# Designing a minibinder against a DUF971 protein

The target is a DUF971 domain-containing protein from Gammaproteobacteria, and the sequence shown may be a single domain of it. The binding site centers on a beta strand near its N-terminus and takes in nearby loops, a second stretch of strand and part of a helix. Every structure and effect described here is a prediction, with no binding measurements behind it.

Target sequence: MQPPRKLQNSRTTGQLVIQWAAGIEHKIAYRQLRSACRCASCRADQTRGKISLIPDDLYVVKINNLGQGLQLVFSDGHERGIFPWQYLHDIGEQCVGQ

Starting design, a 71-residue minibinder: SRRMRRMVRELLEPFERGEYDEVIYVGVERLSARNRRIMNRAMRISKRGARGSRADRERAKRELRRIVNAL

Structure prediction before any mutation:
């Protein structure tokens, strides 16, 4: 999938704003990004049925552009989350389609 | 150019509101080498301001305004 045009890491509103091509914009809450993490640790937790508590004040500390997606570093110390562009787009569509 | 000025102004706007927001442009490879250098510098300033103290944010605001005014 094509990369987005612009990212805004908005701690003020607690969300990542992604501006895609053709004027499509997604606003994804930090807790939604954290819940959607697919790193090995998160996948193992999900397989075991573990329920993770996500802090209300969670935010994204750092964003690394990997070319085909983002690495997100969360304020709870979780840093292995890789988010391909298509996955980010899918997450954003879920938020709009509620 | 007007496009570059607008892009850098988008990085500046959160700091003018006293916010922590970091703006990142992705896919700047279509810019000229000169404009890519300008945008990369502006994004470094935005990153430092967003992660820093109030003084760092004020410095980022001043530096980004300077870039906007030079465009």
């Amino acid at each position: 999938m094509q990369p987005p045009r612009k990212l805004q890491n908005s701690r003020t509103t607690g969300q990542l704003v992604i501006q895609w091509a053709a004027g499509i914009e997604h606003k994804i809450a930090y807790r939604q990004l954290r819940s959607a993490c697919r790193c090995a640790s998160c996948r193992a937790d999900q397989t075991r049925g573990k329920i993770s508590l996500i802090p209300d004040d969670l935010y994204v500390v750092k964003i690394n552009n990997l070319g085909q997606g983002l690495q997100l570093v969360f304020s709870d110390g979780h840093e292995r989350g890789i988010f391909p562009w298509q996955y980010l787009h899918d997450i954003g569509e879920q938020c709009v389609g509620q | 150019s007007r496009r570059m000025r607008r892009m850098v102004r988008e990085l500046l706007e959160p700091f003018e509101r006293g916010e922590y927001d970091e703006v990142i442009y992705v896919g700047v490879e279509r810019l000229s080498a000169r404009n890519r250098r300008i945008m990369n510098r502006a994004m470094r300033i935005s990153k430092r301001g967003a992660r820093g103290s109030r003084a760092d944010r004020e410095r980022a605001k001043r530096e980004l305004r300077r870039i906007v005014n030079a465009l």

The binder's strand pairs with the target's through backbone hydrogen bonds, from binder Glu22, Ile24 and Val26 to target Asn9, Leu7 and Arg5, respectively. Each variant is made from, and compared with, the best design so far, called the working design. Substitutions are always in the binder.

## The first helix and the paired strand

Can you tell whether Glu10Pro with Val23Leu improves or worsens predicted binding? The pair worsens it. Glu10, in the first helix, forms salt bridges with target Arg5 and Lys6, whereas proline makes no lasting contact and may distort the helix. On the strand, leucine rests against target Lys6 and Gln8 as valine does. Either substitution could be responsible.

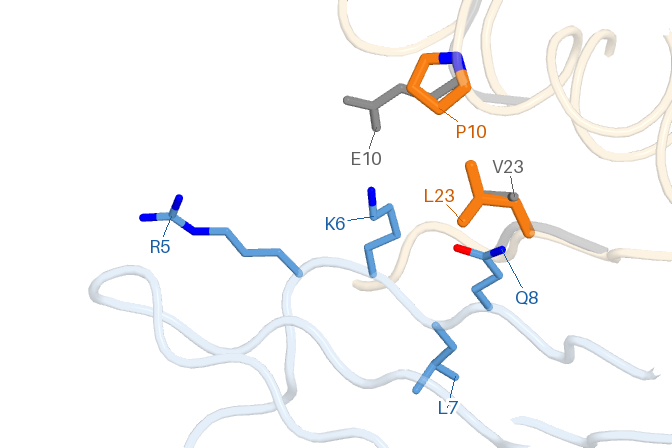
Val23Leu and Glu10Pro beside target Arg5, Lys6 and Gln8, with old side chains in gray, new ones in orange and target residues in blue. In every panel, a dashed line is a polar contact in that particular model; the text counts only contacts that most of the models share.

Does Val26Glu sacrifice binding strength? Yes, predicted strength drops. Val26 nestles among target Pro4, Leu7 and Trp85. Glutamate keeps the backbone pairing and the Pro4 contact, and hydrogen-bonds to target Asn65, but lets go of Leu7 and Trp85. A charged group probably suits this nonpolar pocket poorly.

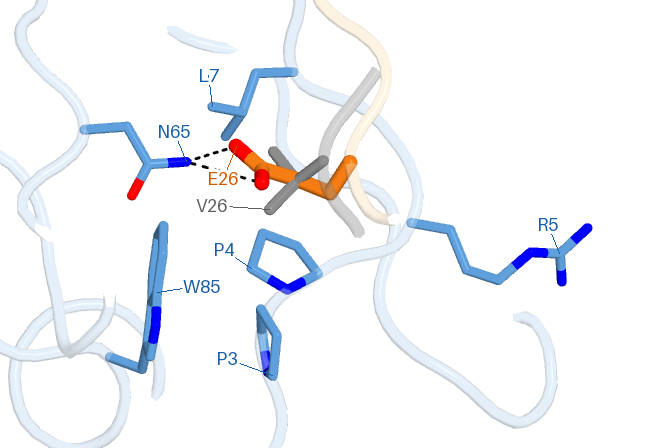
Val26Glu with target Pro4, Leu7, Asn65 and Trp85.

What happens to predicted affinity with Glu10His? It holds about steady, and the working design is unchanged. Histidine gives up the salt bridges and only grazes target Lys6, while binder Arg51 comes near the like-charged target Lys62. The salt bridges appear dispensable, perhaps because water competes for exposed charges.

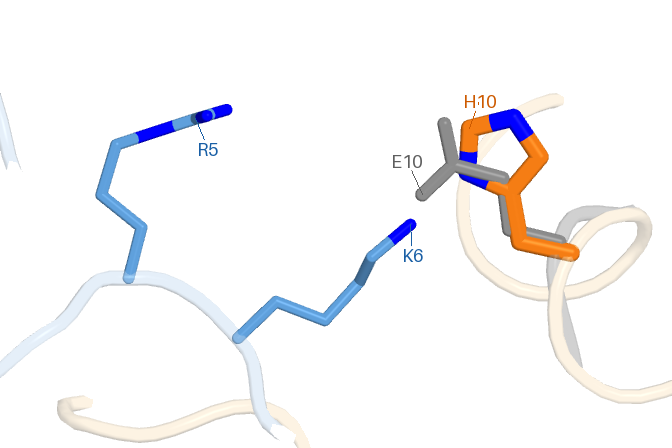
Glu10His with target Arg5 and Lys6.

Is modelled binding better or worse with Asp21Glu and Val23Pro? It is far worse, and the binder can no longer be placed reliably. In the working design, Asp21 hydrogen-bonds to target Gln8, Ser10 and Thr12, and Val23 sits mid-strand. Proline lacks a backbone NH and fits beta strands badly, making it the likelier cause, though it is not tested alone.

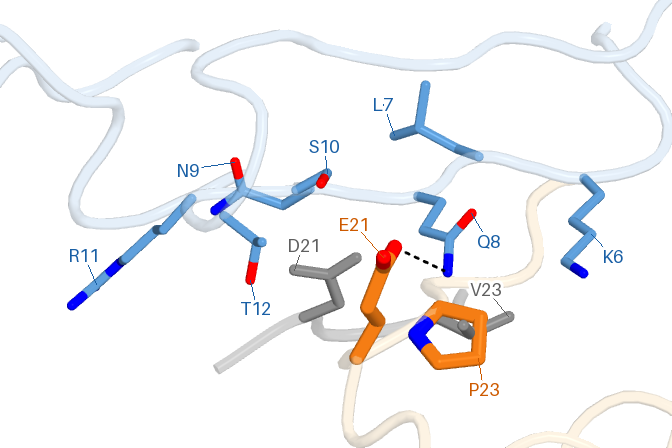
Asp21Glu and Val23Pro along the target segment from Lys6 to Thr12.

Do Glu19His and Val23Leu cost binding strength? Yes, the prediction weakens. Glu19, in the loop before the strand, only brushes target Thr12, and histidine finds no regular partner. Leu23 retains target Gln8 but loses Lys6. Binder Asp21 also loses its bond to target Thr12, and binder Val26 its contact with target Trp85, suggesting a small shift along the strand.

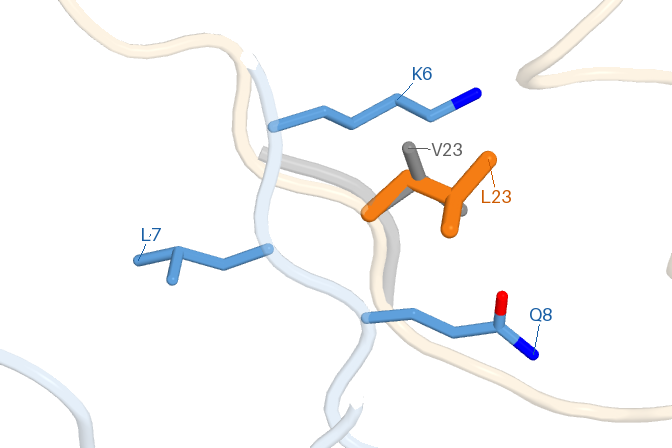
Val23Leu with target Lys6, Leu7 and Gln8.

How does predicted affinity respond to Glu10Asp with Val26Thr? It falls. The shorter aspartate reaches target Lys6 but not Arg5. Threonine hydrogen-bonds to the backbone of target Pro4 and still touches Leu7, but loses Trp85. Since position 10 tolerates histidine, polarity in the pocket is the more plausible cause.

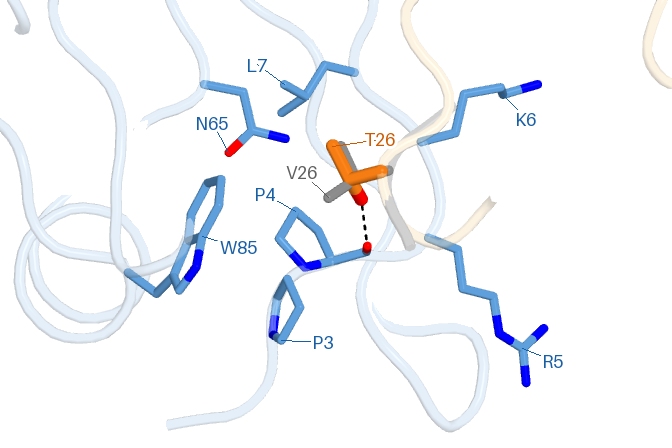
Val26Thr with target Pro4, Arg5, Leu7 and Trp85.

## The strand and the second helix

Would you expect Tyr25Phe to improve or worsen binding? The prediction improves, and this variant becomes the working design. Tyrosine lies against target Lys6, and phenylalanine against both Arg5 and Lys6. Removing the hydroxyl may help the ring settle on the nonpolar stems of those side chains. The contacts explain this only partly, since the Asp21 bond to target Thr12 and the Val26 contact with target Trp85 both disappear.

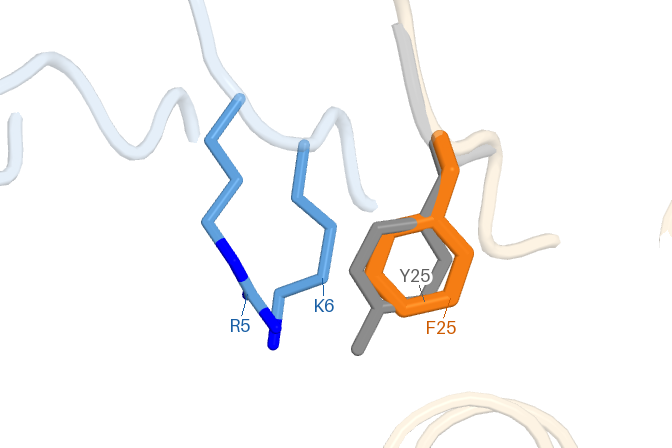
Tyr25Phe with target Arg5 and Lys6.

Do Val26Ile and Lys47Glu give up binding strength? No, predicted strength improves, and both join the working design. Isoleucine keeps valine's beta branch and adds a carbon, reaching target Arg5 and Trp85 as well as Pro4 and Leu7. In the second helix, Lys47 has no consistent partner, but glutamate forms a salt bridge with target Lys62. Asp21 also regains target Thr12. Fuller packing and charge pairing may both help.

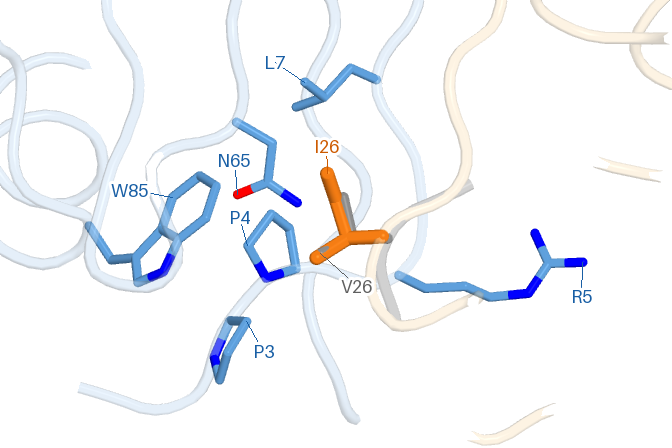
Val26Ile with target Pro4, Arg5, Leu7 and Trp85.

Which way does predicted affinity move with Glu19Asp and Ile26Phe? It moves down. Aspartate touches target Thr12 just as glutamate does. Phenylalanine keeps the main pocket contacts and spreads to target Pro3, Lys6, Asn65 and Leu70, while no longer packing against Arg5. The contacts do not account for the decline, and a wider footprint evidently guarantees no gain.

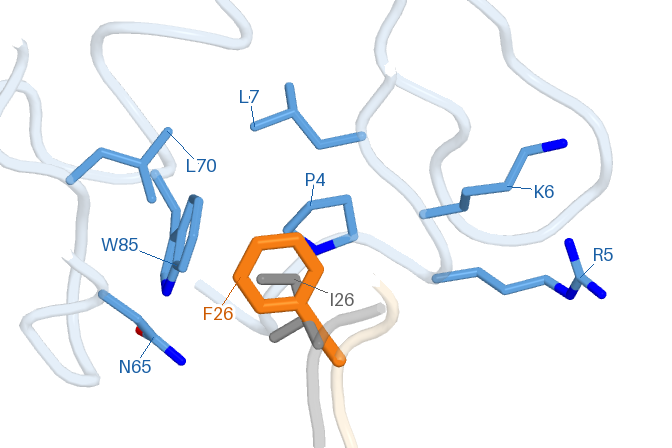
Ile26Phe with target Pro4, Leu7, Asn65, Leu70 and Trp85.

Can you say whether Asp21Ala with Arg51Phe helps or hurts predicted binding? The pair helps, and both are carried forward. Alanine surrenders aspartate's hydrogen bonds but stays against target Gln8 and Ser10, and binder Tyr20 gains a backbone hydrogen bond with target Arg11. In the second helix, Arg51 sits near the like-charged target Lys62, whereas phenylalanine leans on target Arg11, Tyr59 and Val61. Closer backbone pairing, added packing and relief of repulsion could each contribute.

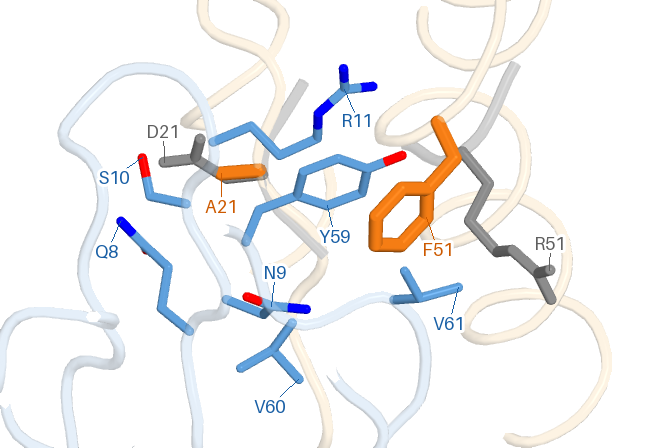
Asp21Ala and Arg51Phe with target Gln8, Ser10, Arg11, Tyr59 and Val61.

## The loop and its neighbors

Is binding strength sacrificed by Tyr20Phe with Ala21His? Yes, according to the prediction. Tyr20 makes backbone hydrogen bonds to target Arg11 and Thr12, while phenylalanine merely rests against Thr12. Histidine adds a hydrogen bond to target Gln8, but binder Val23 loses Gln8 and binder Phe51 loses target Tyr59. The bulkier residue at 21 may unseat the loop, though the substitutions cannot be separated.

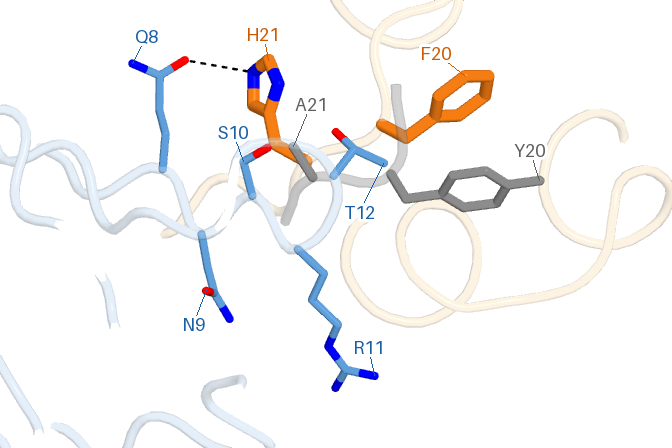
Ala21His and Tyr20Phe with target Gln8, Ser10, Arg11 and Thr12.

What does Ala21Gly do to predicted affinity? It lowers it. Alanine's methyl group meets target Gln8 and Ser10, whereas glycine only skims Asn9, Ser10 and Arg11. Binder Tyr20 gains contacts, but Glu19, Val23 and Phe51 each lose some. The methyl probably supplies packing and steadies the start of the strand.

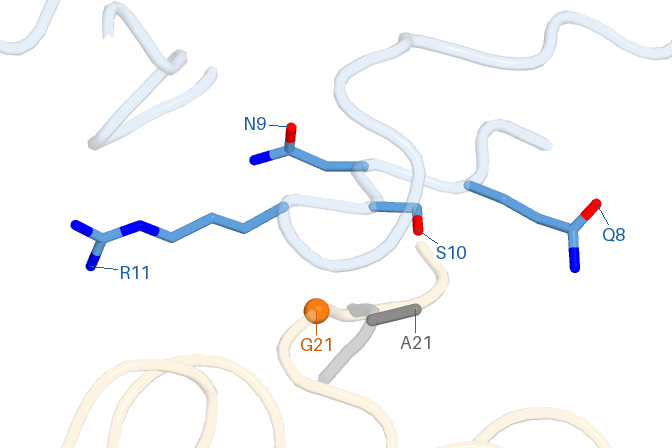
Ala21Gly with target Gln8, Asn9, Ser10 and Arg11.

Do Glu10Asp and Phe51Leu improve or worsen modelled binding? Neither; the pair looks neutral and is not kept. Aspartate again pairs only with target Lys6. Leucine retains target Val61 and loses Tyr59, while the binder backbone at 50 and 51 hydrogen-bonds to target Arg11. Binder Glu22 also gains contacts with target Asn9. These additions may offset the missing ring.

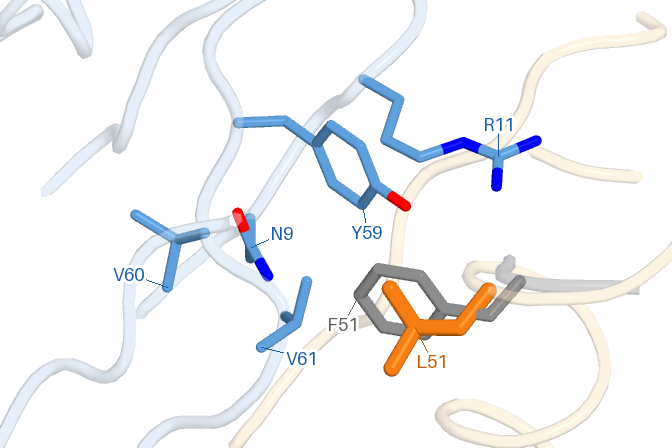
Phe51Leu with target Arg11, Tyr59 and Val61.

Do Glu19Asn and Phe25Asp sacrifice binding strength? Yes, predicted strength falls sharply. Asparagine trades contact with target Thr12 for a hydrogen bond to Ser10. Aspartate abandons the ring's packing against target Lys6 and scarcely reaches Arg5, despite its opposite charge. Losing the ring for a poor strand former seems the likelier cause, though position 19 may share in it.

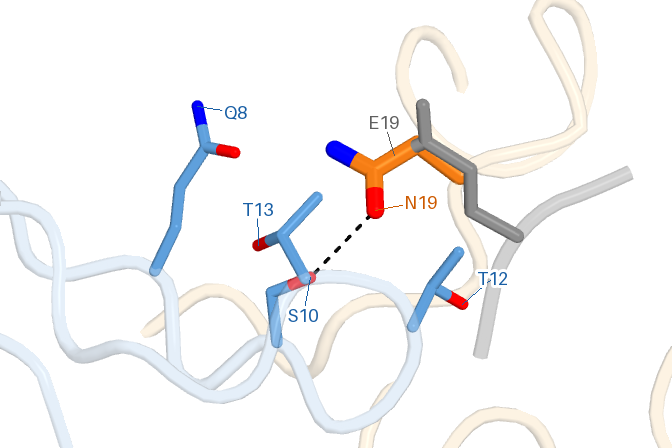
Glu19Asn with target Ser10 and Thr12.

## The strand and the side patch

How does Val23Leu alone change predicted affinity? Affinity falls. Leucine holds target Gln8 but loses Lys6, and binder Glu10 loses its salt bridge to target Arg5. A new contact between binder Phe51 and target Val60 does not compensate. Compact, beta-branched valine probably suits the strand better, which could also help explain the earlier results with Leu23.

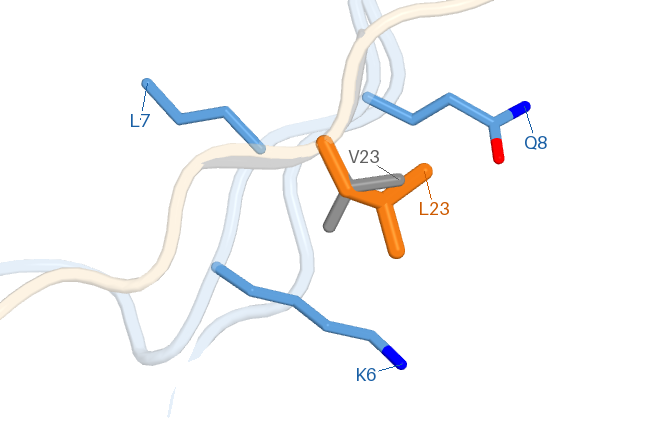
Val23Leu with target Lys6, Leu7 and Gln8.

Can you tell whether Ile26Phe with Phe51Lys improves or worsens predicted binding? It comes out about even, so the working design stands. Phe26 makes the same broad contacts as before, while binder Ile24 loses target Leu7. Lysine exchanges the ring's packing for a hydrogen bond to the backbone of target Val61, close to the like-charged Lys62. Binder Glu22 gains contacts with target Asn9. The contacts leave the even result unexplained, but it cautions against blaming Phe26 for the earlier decline or treating Phe51 as essential.

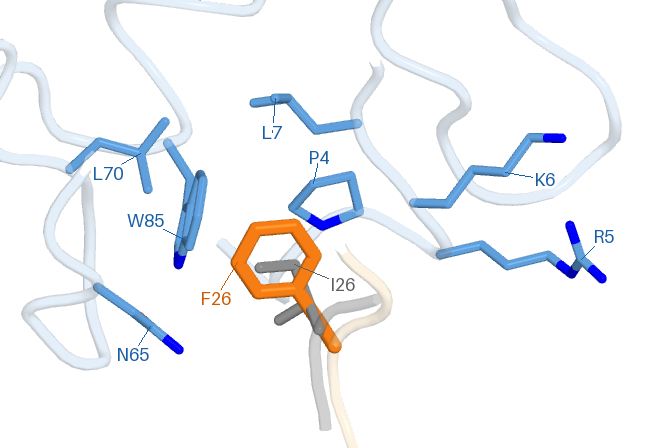
Ile26Phe with target Pro4, Leu7, Asn65, Leu70 and Trp85.

## The whole interface

The best design carries Asp21Ala, Tyr25Phe, Val26Ile, Lys47Glu and Arg51Phe. It is predicted to bind far better than the starting design, and its interface is modelled with confidence.

Final sequence: SRRMRRMVRELLEPFERGEYAEVIFIGVERLSARNRRIMNRAMRISERGAFGSRADRERAKRELRRIVNAL

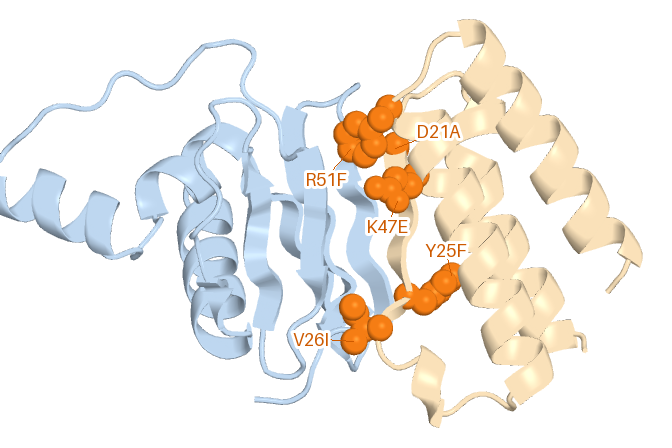
The final complex, with the target in pale blue, the binder in pale orange and side chains that differ from the start as orange spheres.

The predictions favor a binder whose backbone, from position 20 to 26, pairs with the target from Arg5 to Thr12 and carries mostly nonpolar side chains. They favor alanine at 21 against target Gln8 and Ser10, valine at 23 against Lys6 and Gln8, and phenylalanine at 25 over Lys6. Ile24, never varied, covers target Leu7 and Ile63. Position 26 suits a hydrophobic residue such as isoleucine in the pocket of target Pro4, Leu7 and Trp85.

In the second helix, the favored design sets glutamate at 47 against target Lys62 and phenylalanine at 51 against Arg11, Tyr59 and Val61, although neither is tested alone. Positions 10 and 51 appear fairly tolerant.

The predictions argue against glycine at 21, leucine at 23 and glutamate at 26. With less certainty, because they come from paired substitutions, they also discourage proline in the strand or first helix, histidine at 21, aspartate at 25 and threonine at 26.